Interviewer: How does an antibody grip a mostly helical surface where oily side chains lie among charged ones? The target is a LuxR family regulatory protein from Thermoflexibacter ruber.

Target sequence: MLNPANPLTKTEQRIFEVIGSGIISNKAIGNRLSISQHTVKNHKENIKQKLKLTTCQELLELAVQSKQFSPEEKTEE

Starting antibody variable domains: VH: EVKLLESGPGLVAPSESLSITCTISGFSLTDALVSWIRQPPGKGLEWLGVISSKGNTAFNSLFKSRLSITRDNSKSQVFLEMDSLQTDDTAMYYCAKAFLLLLFDYWGQGTSVTVSS VL: EIVMTQSPKFMSTSIGDRVNITCKATQNVSFILTWYQQKPGQSPQALIFLASNRYTGVPARFTGSGSGTDFTLTINNVKSEDLADYFCLQAYSPPPTFGSGTKLEIK

Structure prediction before any mutation:
Amino acid sequence: MLNPANPLTKTEQRIFEVIGSGIISNKAIGNRLSISQHTVKNHKENIKQKLKLTTCQELLELAVQSKQFSPEEKTEE
Amino acid sequence: EVKLLESGPGLVAPSESLSITCTISGFSLTDALVSWIRQPPGKGLEWLGVISSKGNTAFNSLFKSRLSITRDNSKSQVFLEMDSLQTDDTAMYYCAKAFLLLLFDYWGQGTSVTVSS
Amino acid sequence: EIVMTQSPKFMSTSIGDRVNITCKATQNVSFILTWYQQKPGQSPQALIFLASNRYTGVPARFTGSGSGTDFTLTINNVKSEDLADYFCLQAYSPPPTFGSGTKLEIK
């Protein structure tokens, strides 16, 4: 039985989705998600490691293209 | 252990509607994307649509007018509805889990649907 | 939509052989390409994601390569359990599209 690649955590998914909106700087992501840019940096490195990406451009490209397949986030209220 | 299991009607008359249930276990629908994919006899796989972790849907434009995907998180079920079936809608229908970018890491066993008089 | 054309459509090989299966896209799909294996009577199973990365539990004899429009799945040291259909999938541009498929038979 085949297992998935090492999956993203919920926080990593949130960061990945923010990157898909075109926001790549650690500071901007941190401001959007109310976490420190140090924490964002660590999560981005984990995402790249899990997805076997080597560059920020690959991460940005993947996140932007992923958003084309994911519908707009619903407003919960 | 991640599992997906499709349950459908088997046989559908032309012009009628199809309803298939995907029952999942080993993950929460709020943590993954679930797609529907079909495989007509002697043909390749066709992606039909997806429901995201947040409940939003997107559809293949070739089928968009006939498809609905919904879910019930408390029952761990995803539902595919397709209207106005014709004989060329005969296929094996799969649900599949994706964690990212439609990377389908787990598939159900499939349910066969035949559209015939 | 992006058409994914696989070659060969059929291949008959011997245990121990090295097999190459190609997938060609009509437009650039960057590295966002997945390979699937479908054994007879089974649903598809993932082998390779993002062109070259093995899913957990996939044997090392399976390798993926390429980017852009030309991609290759290589099976080194073919085993009897590798009898299957093989499909690529691009998830770069909607709608996601599967390759035409390659049937691998073992002599």
């Amino acid at each position: 039985m085949l297992n998935p690649a090492n999956p993203l955590t919920k926080t990593e998914q949130r960061i990945f989705e923010v990157i898909g909106s075109g926001i790549i700087s650690n500071k901007a992501i941190g401001n959007r998600l109310s976490i420190s840019q140090h924490t964002v940096k660590n999560h981005k490195e984990n995402i790249k490691q899990k997805l076997k990406l080597t560059t920020c451009q690959e991460l940005l490209e993947l996140a932007v293209q992923s958003k084309q397949f994911s519908p707009e986030e619903k407003t919960e209220e | 252990e991640v599992k997906l299991l499709e349950s459908g009607p088997g046989l559908v008359a032309p012009s009628e509607s199809l309803s298939i249930t995907c029952t999942i276990s080993g993950f929460s629908l709020t943590d993954a994307l679930v797609s529907w994919i079909r495989q007509p006899p002697g043909k390749g796989l066709e992606w039909l649509g997806v429901i995201s972790s947040k409940g939003n849907t997107a559809f293949n434009s070739l089928f968009k007018s006939r498809l609905s995907i919904t879910r019930d998180n408390s029952k761990s079920q995803v539902f595919l509805e397709m209207d106005s079936l014709q004989t060329d809608d005969t296929a094996m229908y799969y649900c599949a889990k994706a964690f990212l970018l439609l990377l389908f890491d787990y598939w159900g066993q499939g349910t066969s649907v035949t559209v015939s008089s | 939509e992006i058409v994914m054309t696989q070659s060969p459509k059929f291949m008959s090989t011997s245990i121990g052989d090295r097999v190459n299966i190609t997938c060609k896209a009509t437009q650039n799909v960057s590295f966002i390409l997945t390979w699937y294996q479908q054994k007879p009577g089974q649903s598809p199973q993932a082998l390779i994601f993002l062109a070259s990365n093995r899913y957990t539990g996939v044997p090392a004899r399976f390798t993926g390569s390429g980017s852009g429009t030309d991609f290759t799945l290589t099976i080194n040291n073919v085993k009897s359990e590798d009898l299957a259909d093989y499909f690529c999938l691009q998830a770069y541009s909607p709608p996601p599209t599967f390759g035409s498929g390659t049937k691998l038979e073992i002599k």

Designer: It has to cover the oily patches without stranding charges away from water. Every structure and outcome here comes from computation, not an assay. Residues are numbered sequentially along each chain, not by an antibody scheme.

Interviewer: Is the variant with light-chain phenylalanine 31 to tyrosine and serine 93 to valine worse at binding than the start?

Designer: Yes, it is predicted to be worse. Light-chain Phe31 lies against target Leu53, Glu58 and Leu62, while Ser93 only grazes the target. The variant has no reliable modelled placement, so the cause is unclear.

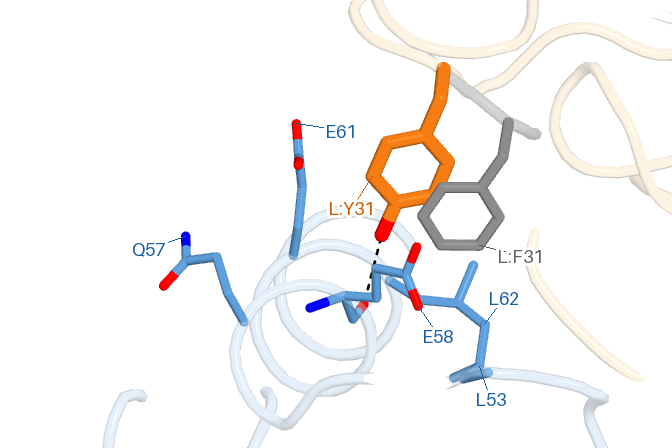
Light-chain phenylalanine 31 to tyrosine, with the old side chain gray, the new orange, and target residues including Leu53, Glu58 and Leu62 blue. These views use one predicted model apiece and draw its polar contacts as dashes; the text goes by what most predictions agree on, which may be fewer bonds.

Interviewer: Do heavy-chain tyrosine 106 to serine and light-chain serine 30 to aspartate improve or spoil binding?

Designer: They are predicted to spoil it. No dependable structure emerges, but serine removes a ring resting on target Pro4, and aspartate may repel target Glu61, to which light-chain Ser30 hydrogen-bonds.

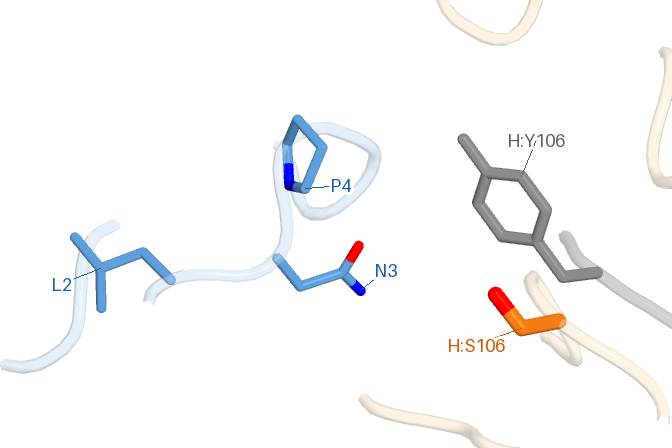
Heavy-chain tyrosine 106 to serine, with target Leu2, Asn3 and Pro4.

Interviewer: Take heavy-chain leucine 101 to isoleucine and leucine 102 to glutamate, with light-chain tyrosine 55 to phenylalanine and alanine 91 to glycine. Upgrade or downgrade?

Designer: A predicted downgrade, with uncertain geometry. Heavy-chain Leu102 and light-chain Ala91 both contact target Phe69. Charging one and trimming the other could leave that ring poorly covered.

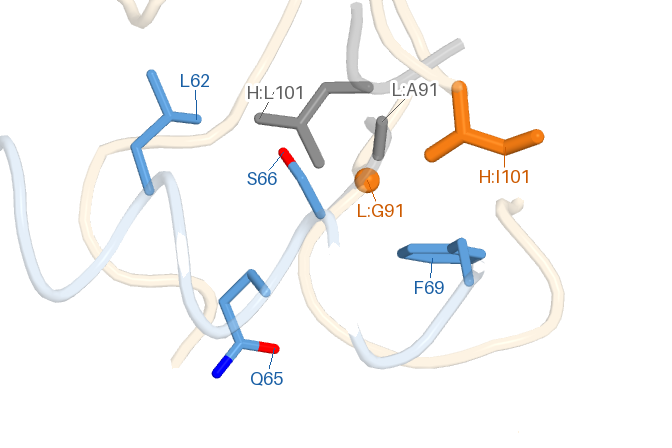
Heavy-chain leucine 101 to isoleucine and light-chain alanine 91 to glycine, with target Leu62, Ser66 and Phe69.

Interviewer: Following heavy-chain asparagine 56 to tryptophan and light-chain phenylalanine 31 to asparagine, how does binding compare?

Designer: It is predicted to be far worse. Heavy-chain Asn56 hydrogen-bonds to the target's Glu72 backbone, where tryptophan may not fit, and the light chain gives up a ring covering two target leucines. Without a trustworthy structure, both explanations are tentative.

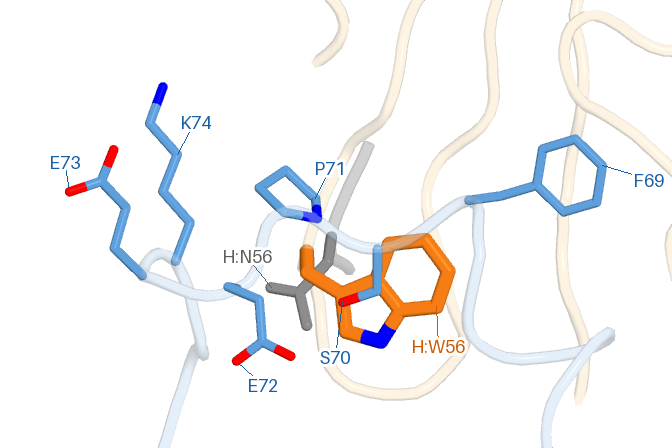
Heavy-chain asparagine 56 to tryptophan, with target Pro71 and Glu72.

Interviewer: Is binding worse with heavy-chain phenylalanine 99 to tyrosine, leucine 100 to arginine and aspartate 105 to asparagine, plus light-chain threonine 56 to leucine?

Designer: Yes, far worse in the prediction, which settles on no clear arrangement. Heavy-chain Leu100 nestles against target Phe16 and Leu51, probably a poor home for a charge. The light-chain edit also removes a hydroxyl bonded to the target's Pro4 backbone.

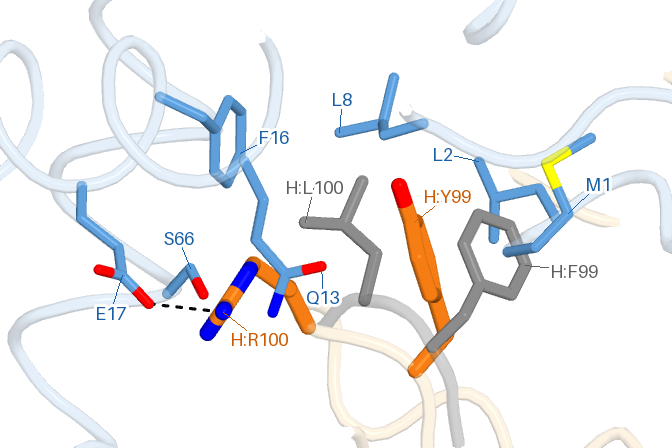
Heavy-chain phenylalanine 99 to tyrosine and leucine 100 to arginine, with target Leu8, Gln13 and Phe16.

Interviewer: Do heavy-chain aspartate 31 to phenylalanine and light-chain tyrosine 92 to tryptophan help or hurt?

Designer: They are expected to hurt. The first removes the charge that pairs with target Lys10, and the second enlarges a ring beside target Gln65. The new contacts cannot be placed reliably.

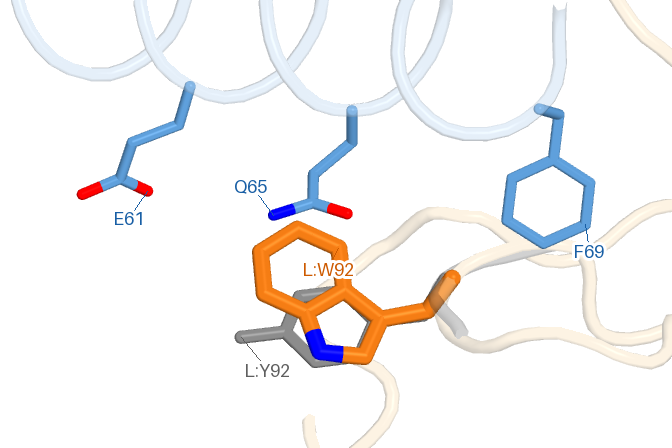
Light-chain tyrosine 92 to tryptophan, with target Glu61, Gln65 and Phe69.

Interviewer: Is heavy-chain leucine 33 to serine with light-chain proline 94 to isoleucine an upgrade or a downgrade?

Designer: Neither; it is a predicted sideways move, so the start remains the best design so far. Heavy-chain Leu33 has only a glancing contact with target Ser70 to lose, and light-chain Ile94 covers target Gln68 and Phe69 as proline does.

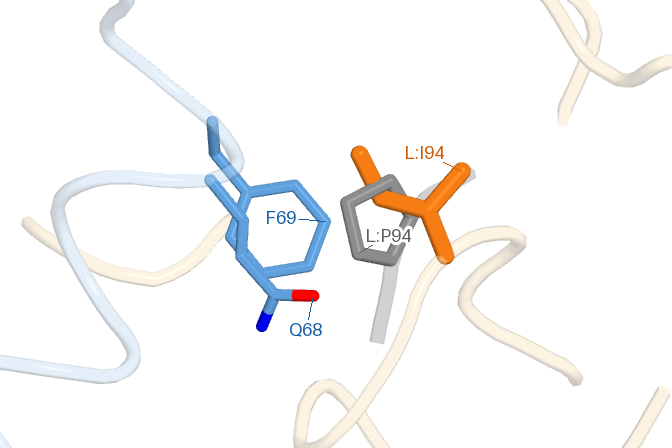
Light-chain proline 94 to isoleucine, with target Gln68 and Phe69.

Interviewer: After heavy-chain alanine 32 to valine and leucine 101 to phenylalanine, how does the binder compare?

Designer: It is predicted to bind better, and both edits carry forward. Heavy-chain Phe101 keeps leucine's contacts with target Leu62 and Ser66 and reaches target Leu51, which heavy-chain Leu100 relinquishes. The larger ring may fill this oily patch better, although light-chain Thr56 loses its hold on target Asn3. Heavy-chain Val32 makes no lasting contact but could contribute indirectly.

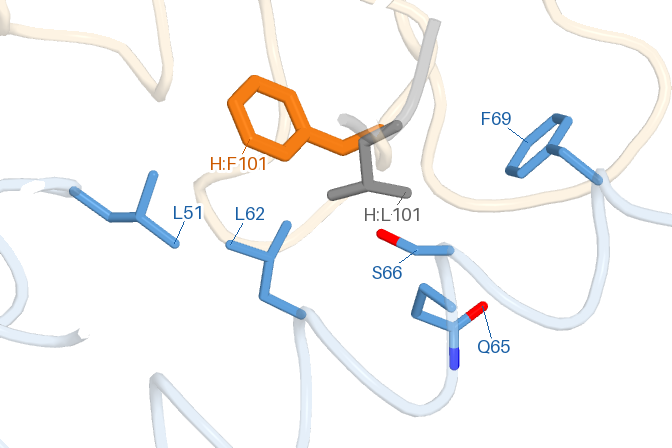
Heavy-chain leucine 101 to phenylalanine, with target Leu51, Leu62 and Ser66.

Interviewer: Consider heavy-chain leucine 102 to tyrosine with light-chain phenylalanine 31 to tyrosine, tyrosine 55 to glycine and proline 96 to alanine. Is that worse than the best design so far?

Designer: Yes, computed binding is worse, despite a new hydrogen bond from light-chain Tyr31 to the target's Glu58 backbone. Light-chain Gly55 loses target Pro4. Heavy-chain Tyr102 moves to target Leu62, while heavy-chain Phe101 leaves target Leu51 and Leu62 for Phe69. Lost packing may outweigh the added bond.

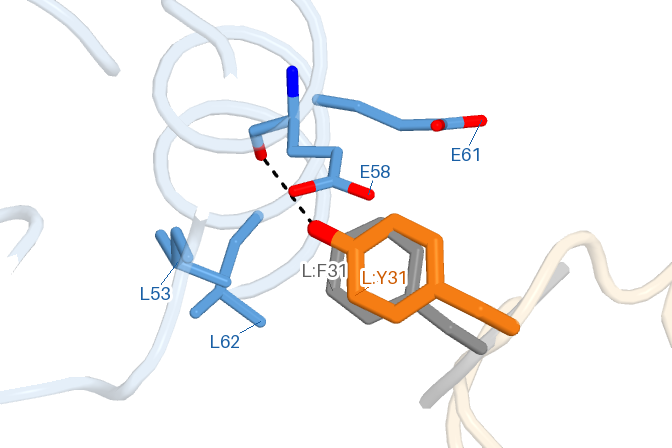
Light-chain phenylalanine 31 to tyrosine, with target Leu53 and Glu58.

Interviewer: Do heavy-chain asparagine 56 to serine and alanine 58 to leucine, with light-chain alanine 91 to threonine and proline 96 to serine, improve or spoil binding?

Designer: They improve predicted binding, and all four are kept. Heavy-chain Ser56 hydrogen-bonds to the target's Pro71 backbone. Heavy-chain Leu58 reaches target Phe69 instead of Pro71, and heavy-chain Trp47 joins it. Light-chain Ser96 stays against that ring, while Thr91 only brushes it. Better hydrophobic cover for target Phe69 is plausible, though no edit is isolated.

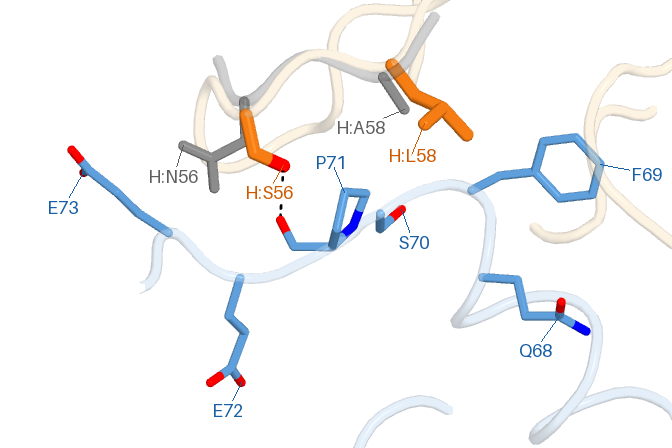
Heavy-chain asparagine 56 to serine and alanine 58 to leucine, with target Phe69, Pro71 and Glu72.

Interviewer: Are heavy-chain leucine 33 to alanine and leucine 102 to isoleucine an upgrade or a downgrade?

Designer: A predicted upgrade, and both join the best design so far. Heavy-chain residue 102 switches from target Phe69 to Leu62, while heavy-chain Phe101 leaves target Leu62 for Phe69 and Ser70. Isoleucine branches nearer the backbone, which may favor this exchange. Heavy-chain Ala33 sheds only faint contacts and might make room.

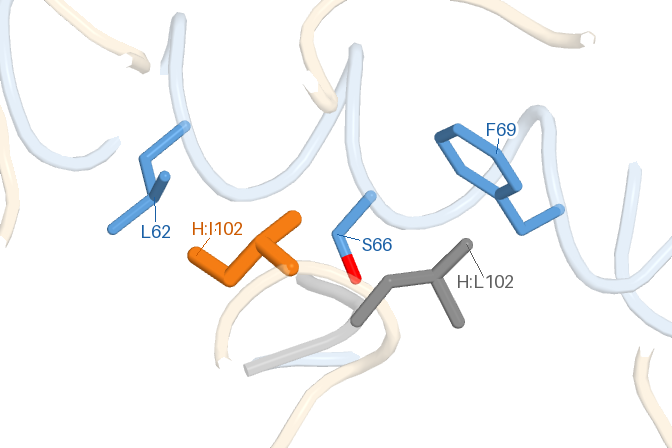
Heavy-chain leucine 102 to isoleucine, with target Leu62, Ser66 and Phe69.

Interviewer: Following heavy-chain threonine 30 to alanine and isoleucine 102 to glycine, how does binding compare?

Designer: It is modelled as far worse. Glycine loses the contact with target Leu62 and may loosen the loop. The salt bridge to target Lys10 disappears, as does the hydrogen bond from heavy-chain Leu100's backbone to target Ser66. Heavy-chain position 30 has no stable contact either way, so glycine is the likelier cause.

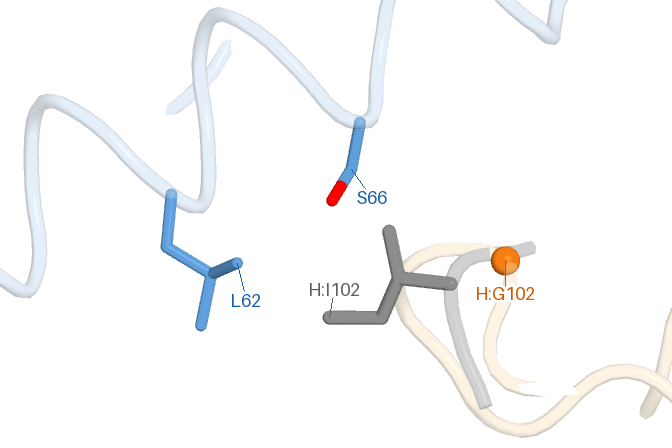
Heavy-chain isoleucine 102 to glycine, with target Leu62 and Ser66.

Interviewer: Is binding worse with heavy-chain phenylalanine 99 to leucine and light-chain serine 30 to aspartate, tyrosine 92 to tryptophan and serine 93 to tyrosine?

Designer: Yes, it is predicted to be far worse, with no dependable placement. Heavy-chain Phe99 spans target Pro7, Leu8 and Leu51, which leucine may cover less well. Aspartate again risks repelling target Glu61, and tryptophan could disturb the contact with target Gln65.

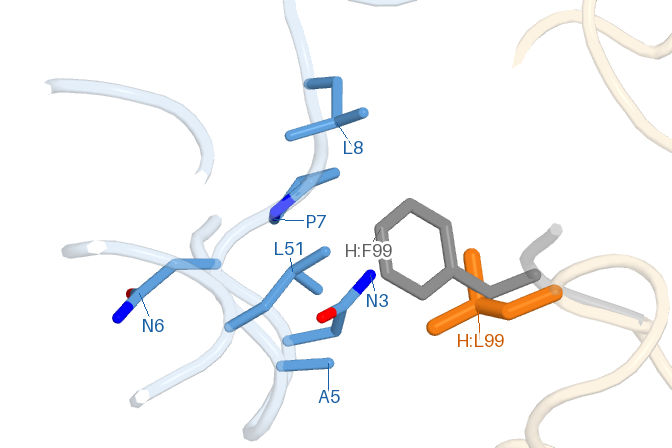
Heavy-chain phenylalanine 99 to leucine, overlaid on the earlier design's pose, with target Pro7, Leu8 and Leu51.

Interviewer: Does heavy-chain phenylalanine 99 to isoleucine, with light-chain leucine 50 to phenylalanine, tyrosine 55 to serine and threonine 56 to alanine, improve or spoil binding?

Designer: It spoils predicted binding badly. Heavy-chain Ile99 loses the ring's contacts and merely skims target Ala5. Light-chain Ser55 keeps target Pro4 but loses Ala5. Light-chain Phe50 adds target Leu53, apparently too little to compensate.

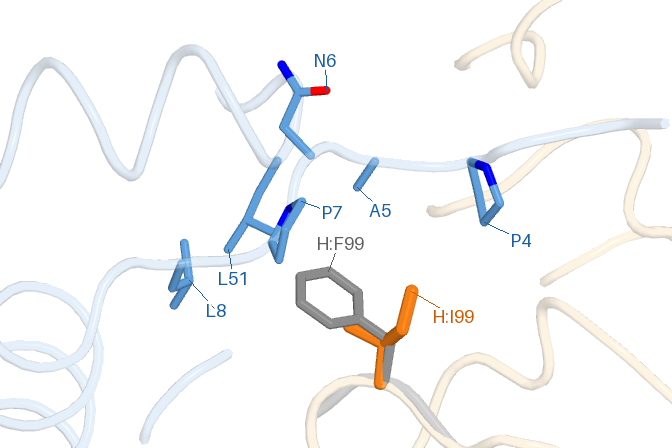
Heavy-chain phenylalanine 99 to isoleucine, with target Ala5, Pro7, Leu8 and Leu51.

Interviewer: Take heavy-chain serine 52 to aspartate, serine 56 to asparagine and leucine 58 to alanine, with light-chain tyrosine 92 to lysine. Upgrade or downgrade?

Designer: A large predicted downgrade. Heavy-chain Asp52 sits near target Glu72 and probably repels it, although heavy-chain Asn56 hydrogen-bonds to that glutamate. Heavy-chain Ala58 leaves target Phe69 for Pro71, and light-chain Lys92 loses the packing and backbone hydrogen bond with target Gln65.

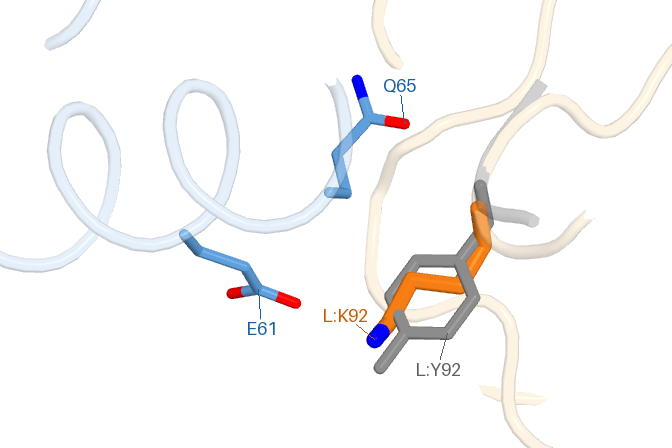
Light-chain tyrosine 92 to lysine, with target Glu61 and Gln65.

Interviewer: After light-chain serine 30 to asparagine and isoleucine 32 to valine, how does the binder compare?

Designer: It is predicted to bind far worse. Yet light-chain Asn30 still bonds to target Glu61, and light-chain Val32 still meets target Leu62 and Gln65. Heavy-chain Ser56 loses target Glu72 and light-chain Tyr55 loses target Pro4, but the contacts hardly explain so large a drop.

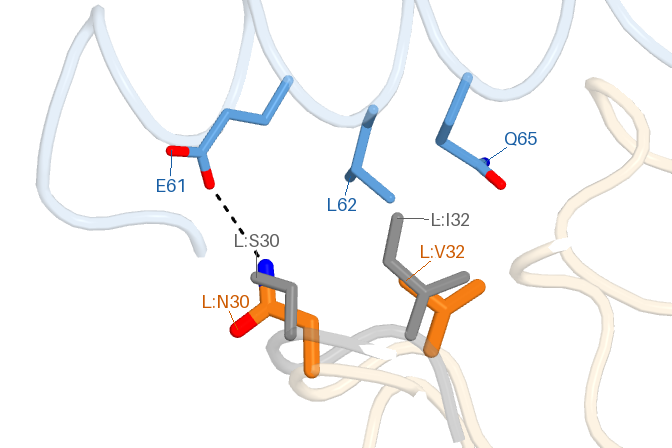
Light-chain isoleucine 32 to valine and serine 30 to asparagine, with target Glu61, Leu62 and Gln65.

Interviewer: Which design is best overall?

Designer: The one carrying heavy-chain Val32, Ala33, Ser56, Leu58, Phe101 and Ile102 with light-chain Thr91 and Ser96. Its interface is confidently modelled, and it is predicted to bind far better than the start.

Its sequence: VH: EVKLLESGPGLVAPSESLSITCTISGFSLTDVAVSWIRQPPGKGLEWLGVISSKGSTLFNSLFKSRLSITRDNSKSQVFLEMDSLQTDDTAMYYCAKAFLFILFDYWGQGTSVTVSS VL: EIVMTQSPKFMSTSIGDRVNITCKATQNVSFILTWYQQKPGQSPQALIFLASNRYTGVPARFTGSGSGTDFTLTINNVKSEDLADYFCLQTYSPPSTFGSGTKLEIK

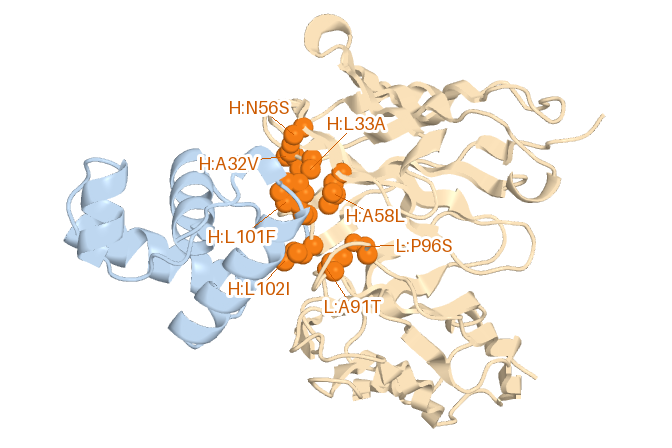
The whole final complex, with the target pale blue, the binder pale orange and side chains that differ from the start as orange spheres.

Interviewer: What does this target want from a binder?

Designer: The predictions favor a hydrophobic heavy-chain core: aromatic Phe99 against target Pro7, Leu8 and Leu51, aliphatic Leu100 against target Leu8, Phe16 and Leu51, and branched Ile102 against target Leu62. Heavy-chain Trp47, Leu58 and Phe101 surround target Phe69.

Around that core, they favor light-chain rings, with Phe31 on target Leu53, Tyr55 on target Pro4 and Tyr92 on target Gln65. Charges get suitable partners: heavy-chain Asp31 for target Lys10, heavy-chain Lys54 for target Glu17 and Glu73, and small, neutral light-chain Ser30 for target Glu61.

They argue against charges in the core, acids beside target glutamates, glycine at heavy-chain 102 and replacing heavy-chain Phe99. Because every variant combines edits, each single-position preference remains an inference.